# Side-chain changes in a minibinder against PyrR

The target is the bifunctional protein PyrR, a regulator of bacterial pyrimidine synthesis. The site combines a long, partly hydrophobic loop with helices that present aromatic and acidic side chains.

Target sequence: MSLPNPAELISQMAIRLKAHLEHRGISDPRYIGIRTGGVWVAQALLEALGSQSPLGTLDVSFYRDDFSQNGLHPQVRPSALPFEIEGQHLVLIDDVLMSGRTIRAAMNELFDYGRPASVTLVCLLDLDAAELPIRPNVVGATLTLAAHERVKLSGPSPLQLELQDLAL

Starting minibinder, 87 residues: GEEERRRAEKARARAVIRQILKNFARVHLAKVKIAETGGEERERDKRRKASLIEEIRELLEELRELAKRHPEFMEYYEQLLGFYRQQ

Folding the sequences together gives this model.
Amino acid sequence: MSLPNPAELISQMAIRLKAHLEHRGISDPRYIGIRTGGVWVAQALLEALGSQSPLGTLDVSFYRDDFSQNGLHPQVRPSALPFEIEGQHLVLIDDVLMSGRTIRAAMNELFDYGRPASVTLVCLLDLDAAELPIRPNVVGATLTLAAHERVKLSGPSPLQLELQDLAL
Amino acid sequence: GEEERRRAEKARARAVIRQILKNFARVHLAKVKIAETGGEERERDKRRKASLIEEIRELLEELRELAKRHPEFMEYYEQLLGFYRQQ
Repeated sequence: MSLPNPAELISQMAIRLKAHLEHRGISDPRYIGIRTGGVWVAQALLEALGSQSPLGTLDVSFYRDDFSQNGLHPQVRPSALPFEIEGQHLVLIDDVLMSGRTIRAAMNELFDYGRPASVTLVCLLDLDAAELPIRPNVVGATLTLAAHERVKLSGPSPLQLELQDLAL
Repeated sequence: GEEERRRAEKARARAVIRQILKNFARVHLAKVKIAETGGEERERDKRRKASLIEEIRELLEELRELAKRHPEFMEYYEQLLGFYRQQ
């Protein structure tokens, strides 16, 4: 399987996102990337948009219950939001949308800071495997993977998608 | 029972960790607003920042006690304490 080029996808996503925001009458959106891959995608997306907007970062790792997964010890890093959430139009960016549970966690955290006027979801990849009614408003590509396959984004320079075979 | 109590304490520890992290993010926003404003608005943001830092301290005390009973949280406590001391 040949994986798409992230830089090419992000260029197309910037065009679609701009059109989406204009259609909805949103002129001053606030950009938020979900750590880690979502922050890398968000940085590249802002560059493609030619935007100097500040970028917020979210760390949702503790909502994911890391203690049930192979004894992992994640690095703690607080979320950094350089703008108010209340009343704002947010663009929430992630790298890979799988179950939707990470997006739900991110939404819960954001609403704890305020009530945004809207949230536009952008992801580089949608694996068409959502377990929740969560869909991106803008997506780079939709992929269907076999049960033993995983996809990972590496970066930040260059951004590259890697297919991993867990059955090995 | 005792197993239910342990599960509740671990759930509380995770909730405390999440609240500390959210308050750090609120401190970050307050710092940005302090740098960008003046007058009464800036003074209100300074008071908000101080209140958030005090709340983080209280939550860290609770997390420390939970981490003594549930050692898997000790490394998280130590990292969060480090961030607190940078405030």

All structures and binding outcomes here come from computation, not from experiment.

The binder's first helix runs past target Phe62 and Tyr113 and along the loop from Pro78 to Glu84. Its third helix meets that loop around target Val76. Each variant changes binder residues in the running best, initially the starting design, and is compared with it.

## 1. Positions 25 and 26

What happens on changing alanine 25 to lysine and arginine 26 to lysine?

Result: Predicted affinity decreases sharply. In the first helix, Ala25 originally touches target Ser79 and Tyr113, while Arg26 lies against Tyr113 and hydrogen-bonds to the Asp112 backbone. The variant cannot be placed reliably, so its contacts are unknown, and neither change can be blamed alone.

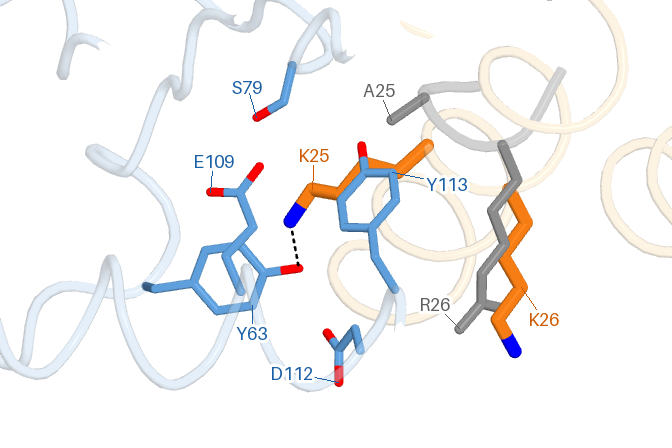
Alanine 25 to lysine and arginine 26 to lysine, with old side chains gray, new ones orange, and target residues, including Asp112 and Tyr113, blue. Dashes in these pictures mark polar contacts in a single prediction; the text follows the consensus of the predictions, so the two can differ.

## 2. Position 25

How does alanine 25 to isoleucine fare?

Result: It is predicted to weaken binding. Ile25 adds target Leu81 to alanine's contacts, but binder Leu29 trades target Phe83 and Glu84 for Tyr113. The branched side chain may be too bulky here, shifting its neighbours.

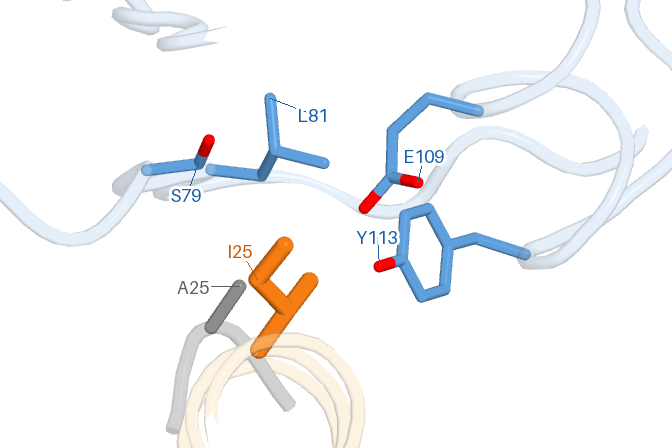
Alanine 25 to isoleucine, with target Ser79, Leu81 and Tyr113.

## 3. Positions 21 and 79

What about leucine 21 to phenylalanine with glutamine 79 to arginine?

Result: Predicted affinity decreases. Phe21 keeps target Phe62 and Pro78 and also reaches Asp59, Tyr63 and Arg77. In the third helix, Arg79 gives up glutamine's packing and backbone hydrogen bond at target Val76, instead touching Leu72 and bonding to the Pro74 backbone. Leaving Val76 may be costly, but the pair cannot establish that.

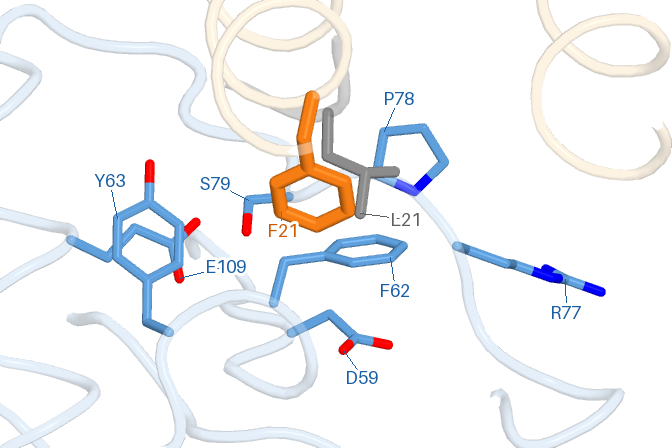
Leucine 21 to phenylalanine, with target Phe62, Tyr63 and Pro78.

## 4. Positions 17 and 75

What follows from isoleucine 17 to arginine and glutamate 75 to valine?

Result: Together they are predicted to be very damaging. Arg17 still touches target Phe62, and Val75 rests on target His73, which glutamate only grazed. However, binder Tyr76 loses target Phe62 and Pro74, and binder Gln79 loses its hydrogen bond to Val76, suggesting a dislodged third helix.

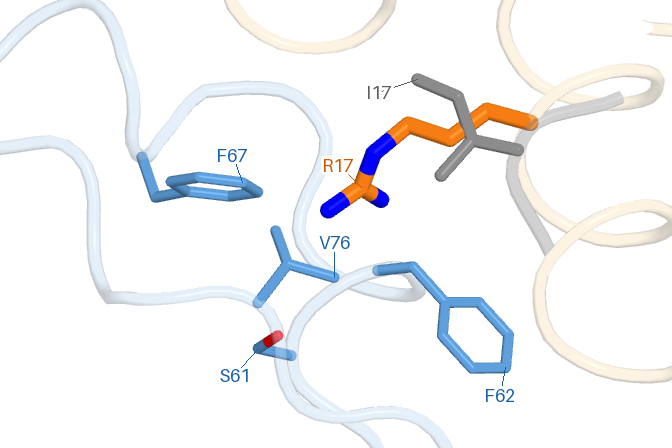
Isoleucine 17 to arginine, with target Phe62, Phe67 and Val76.

## 5. Positions 14 and 79

How do arginine 14 to phenylalanine and glutamine 79 to phenylalanine fare?

Result: The pair is predicted to weaken binding. Phe14 keeps target Phe67 and adds Ser68. Phe79 still touches target Val76, but its ring cannot make glutamine's hydrogen bond to the backbone, which may contribute to the loss.

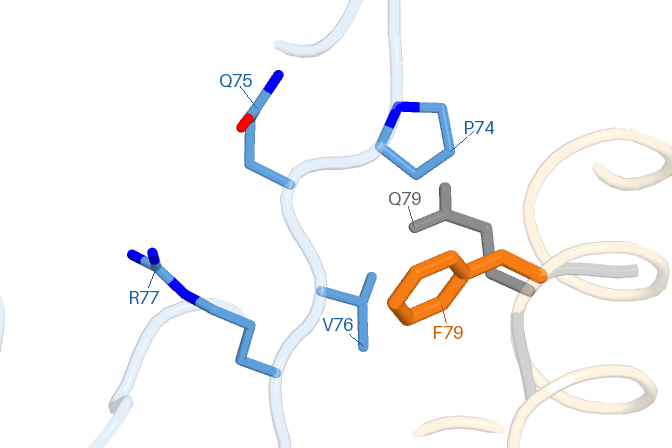
Glutamine 79 to phenylalanine, with target Pro74 through Arg77.

## 6. Position 33

What does lysine 33 to aspartate do?

Result: Predicted affinity decreases. Lys33 forms a salt bridge with target Glu84, whereas the short, like-charged Asp33 finds no lasting partner. Binder Lys22 also exchanges its salt bridge with target Asp112 for a backbone hydrogen bond. Lost charge pairing is the likely cost.

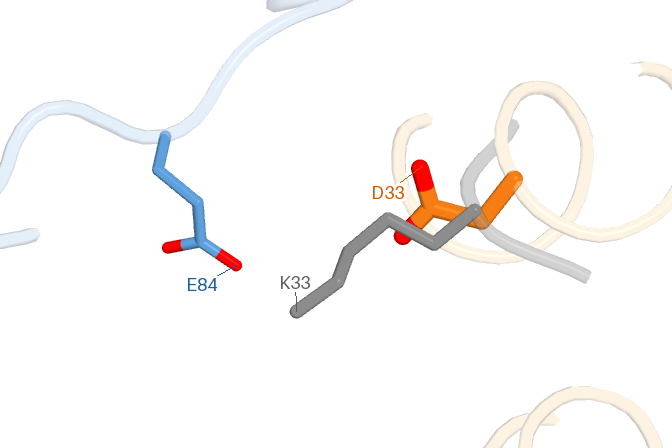
Lysine 33 to aspartate, with target Glu84.

## 7. Position 80

What is the effect of leucine 80 to glutamate?

Result: It is predicted to weaken binding greatly. Leu80, in the third helix, only brushes target Val76, and the variant has no dependable bound structure. Contacts explain little here, though a charge may be unwelcome in a partly buried position.

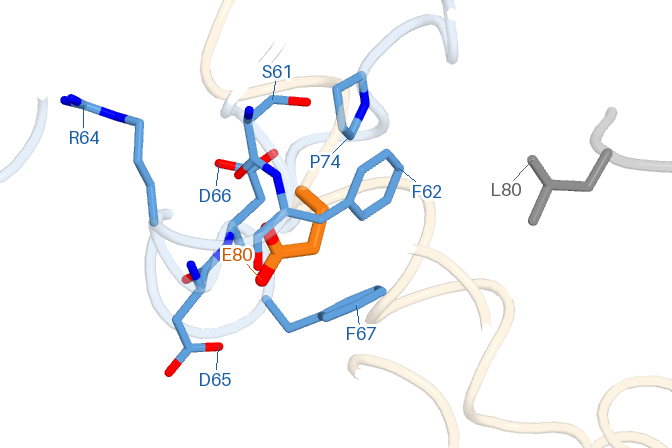
Leucine 80 to glutamate, overlaid on the earlier design's pose, with target Phe62, Phe67 and Pro74.

## 8. Positions 53 and 83

What about isoleucine 53 to leucine with phenylalanine 83 to isoleucine?

Result: Predicted affinity increases, and both changes enter the running best. Position 53, in the second helix, has no persistent target contact before or after. Ile83 keeps target Pro78 but releases Val76, while binder Leu29 gains target Pro82. The helices may settle better against the loop, though neither change can take sole credit.

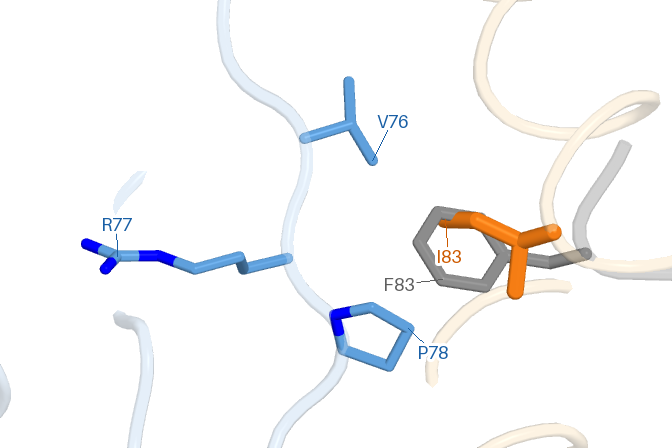
Phenylalanine 83 to isoleucine, with target Val76, Arg77 and Pro78.

## 9. Position 79

How does glutamine 79 to tyrosine fare?

Result: It is predicted to be very damaging. Tyr79 retains both the packing and the backbone hydrogen bond at target Val76. Yet binder Tyr76 loses target Phe62, and binder Leu80 loses Val76, so the larger ring may push the third helix outward.

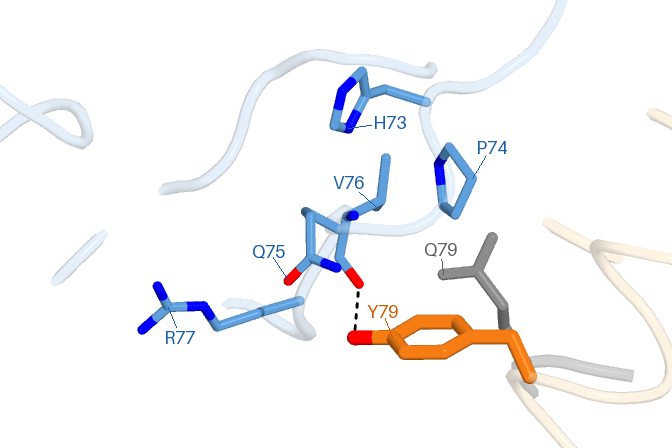
Glutamine 79 to tyrosine, with target His73 through Arg77.

## 10. Positions 14 and 21

What follows from arginine 14 to glutamine and leucine 21 to glutamine?

Result: Binding is predicted to weaken. Gln14 keeps target Phe67 and hydrogen-bonds to Ser68, which arginine simply touched. Gln21 meets target Phe62 and Pro78, as leucine did. A polar amide may suit those nonpolar rings poorly, although its effect is not isolated.

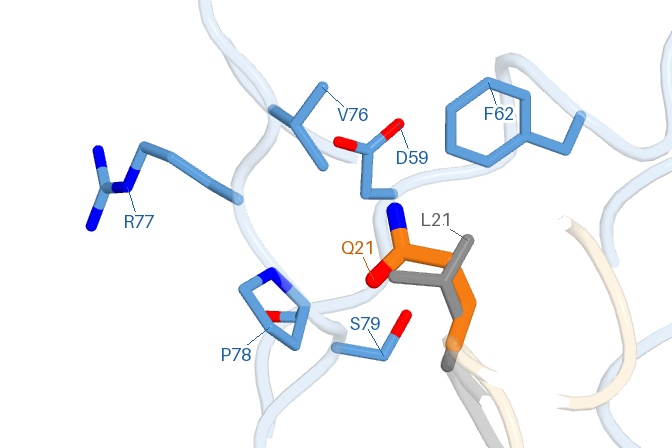
Leucine 21 to glutamine, with target Phe62 and Pro78.

## 11. Position 28

What does histidine 28 to tyrosine do?

Result: It is predicted to strengthen binding and is carried forward. In the first helix, His28 lies against target Ala80 and Leu81, and Tyr28 extends this to Pro82. The larger ring probably covers more of this hydrophobic stretch.

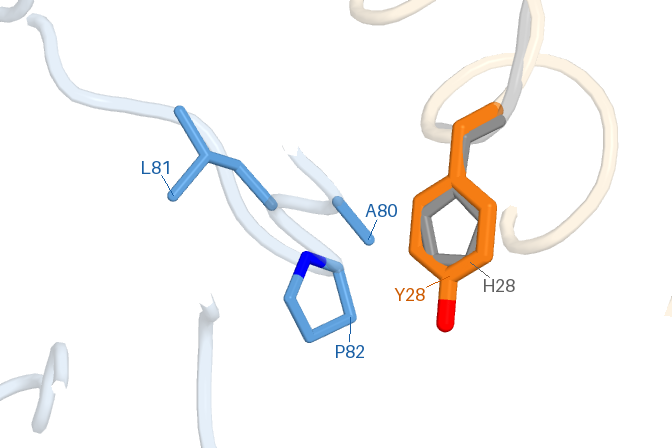
Histidine 28 to tyrosine, with target Ala80, Leu81 and Pro82.

## 12. Position 58

What is the effect of glutamate 58 to glycine?

Result: Predicted affinity is about the same, so the running best stands. Neither residue at this second-helix position holds a target contact, which probably explains the indifference.

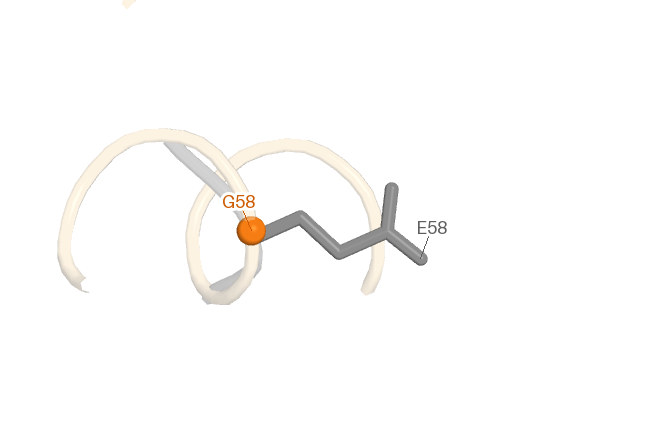
Glutamate 58 to glycine, with no target residue near enough to draw.

## 13. Position 28

How does tyrosine 28 to serine fare?

Result: Predicted affinity decreases steeply. Ser28 hydrogen-bonds to the target Leu81 backbone but gives up the ring's packing from Ala80 to Pro82. Binder Leu29 also trades target Pro82 and Glu84 for Leu81. The new bond apparently cannot replace that nonpolar coverage.

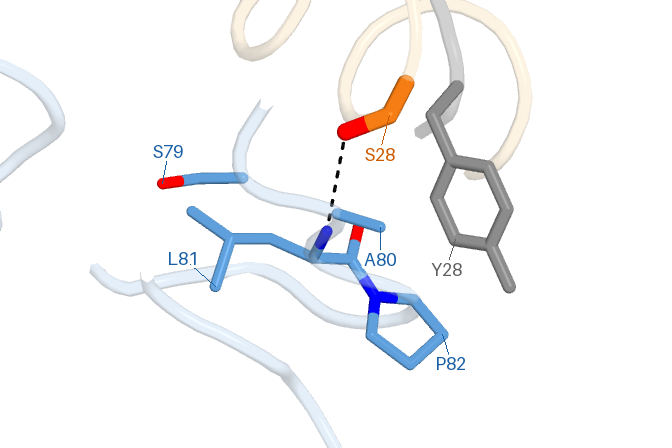
Tyrosine 28 to serine, with target Ser79 through Pro82.

## 14. Positions 25 and 58

What about alanine 25 to serine with glutamate 58 to glycine?

Result: The pair is predicted to be tolerated, without a clear gain, and is not kept. Ser25 preserves the contact with target Tyr113 and hydrogen-bonds to the Ser79 backbone, while position 58 stays off the interface. Serine probably fits because, unlike isoleucine, it is small.

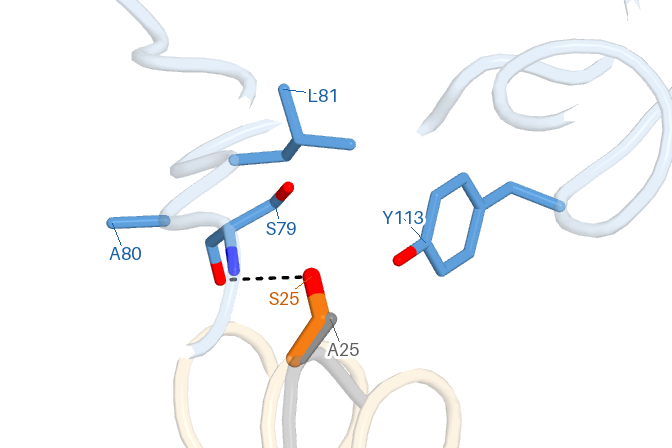
Alanine 25 to serine, with target Ser79 and Tyr113.

## 15. Position 21

What does leucine 21 to phenylalanine do alone?

Result: Predicted affinity holds about level, and leucine stays. The ring again adds target Asp59, Tyr63 and Arg77, but binder Arg18 loses its packing against target Phe62 and binder Tyr76 leaves target Val76, perhaps cancelling the gain. This points to Arg79 as the problem in variant 3, although the surrounding design differs.

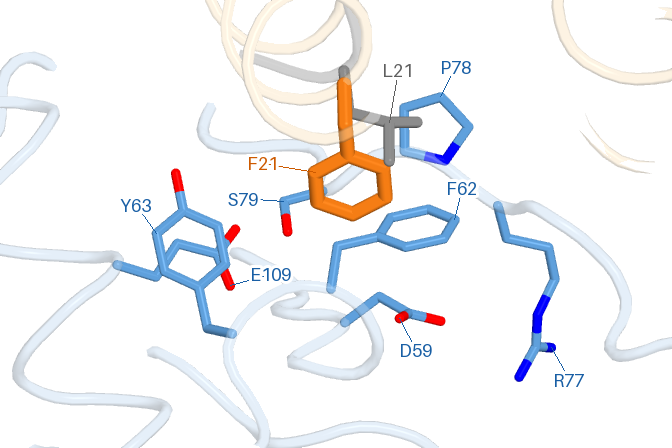
Leucine 21 to phenylalanine, with target Asp59, Phe62, Tyr63, Arg77 and Pro78.

## 16. Position 28

What is the effect of tyrosine 28 to phenylalanine?

Result: The change is predicted to be neutral, so tyrosine remains. Both rings cover target Ala80, Leu81 and Pro82, suggesting that the hydroxyl contributes little.

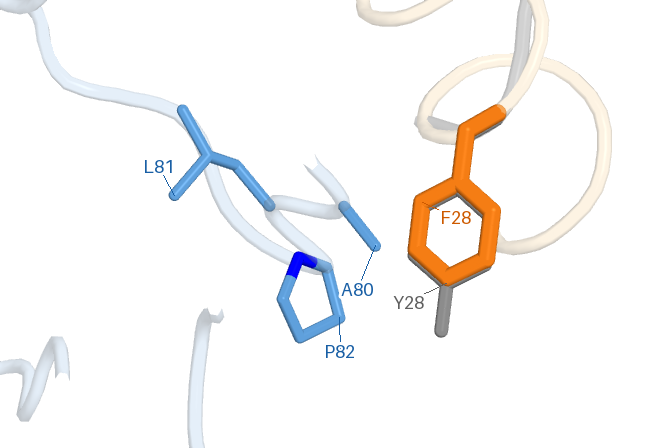
Tyrosine 28 to phenylalanine, with target Ala80, Leu81 and Pro82.

## 17. Position 24

How does phenylalanine 24 to leucine fare?

Result: Predicted binding is essentially unchanged, and phenylalanine stays. Either side chain reaches target Pro78 from the first helix, so a nonpolar group seems sufficient without an aromatic ring.

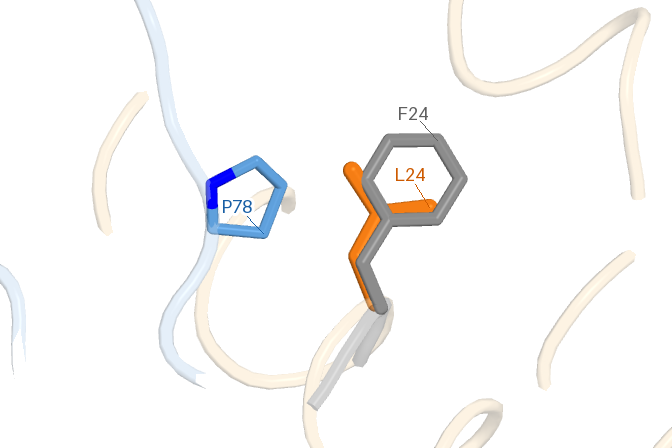
Phenylalanine 24 to leucine, with target Pro78.

## 18. Position 18

What does arginine 18 to aspartate do?

Result: It is predicted to be advantageous and joins the running best. Arg18 lies against target Phe62 and hydrogen-bonds to its backbone, whereas Asp18 touches and hydrogen-bonds to Tyr63. Binder Arg14 moves from target Phe67 to Phe62, while binder Ala25 and Arg26 regain target Ser79 and Tyr113, respectively. A carboxylate is a good partner for a tyrosine hydroxyl, and the shorter side chain may also let the first helix sit better.

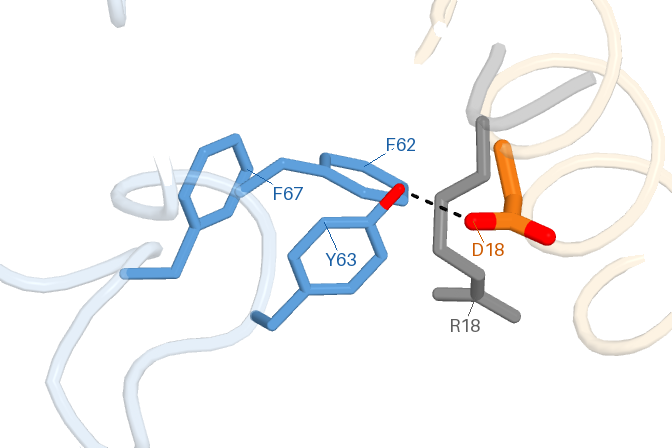
Arginine 18 to aspartate, with target Phe62, Tyr63 and Phe67.

## The overall best design

Final sequence: GEEERRRAEKARARAVIDQILKNFARVYLAKVKIAETGGEERERDKRRKASLLEEIRELLEELRELAKRHPEFMEYYEQLLGIYRQQ

This design carries arginine 18 to aspartate, histidine 28 to tyrosine, isoleucine 53 to leucine and phenylalanine 83 to isoleucine. It is predicted to bind far better than the start, with a confidently modelled interface.

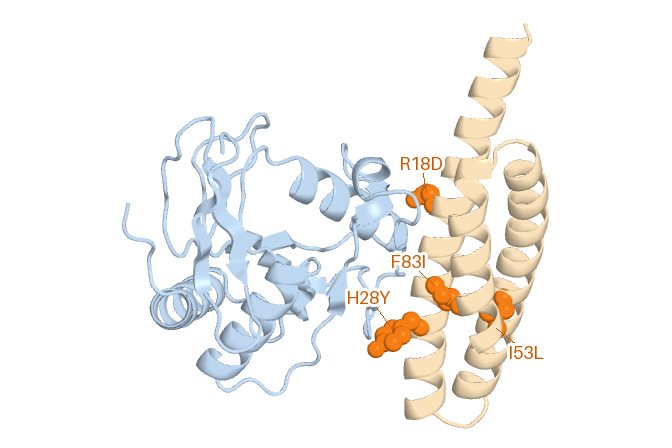
The final complex, with the target pale blue, the binder pale orange and side chains that differ from the start as orange spheres.

## What PyrR wants from a binder

Along the first helix, the predictions favor nonpolar side chains at 17, 21 and 24 against target Phe62 and Pro78, though the evidence at 17 comes from a paired change. They favor aspartate at 18 for target Tyr63, alanine or serine at 25 beside target Tyr113, and tyrosine or phenylalanine at 28 over target Ala80 to Pro82. Binder Leu29 and Val32 continue that packing, Lys22 and Arg26 engage target Asp112, and Lys33 pairs with target Glu84.

In the third helix, they favor Gln79 bonded to the target loop's backbone, Tyr76 resting on target Phe62, and leucine at 80. Binder Ile83 is supported only together with Leu53.

The predictions argue against bulk at 25, a small polar residue at 28, acidic residues at 33 or 80, and large replacements at 79. An added contact is best judged alongside what its neighbours lose.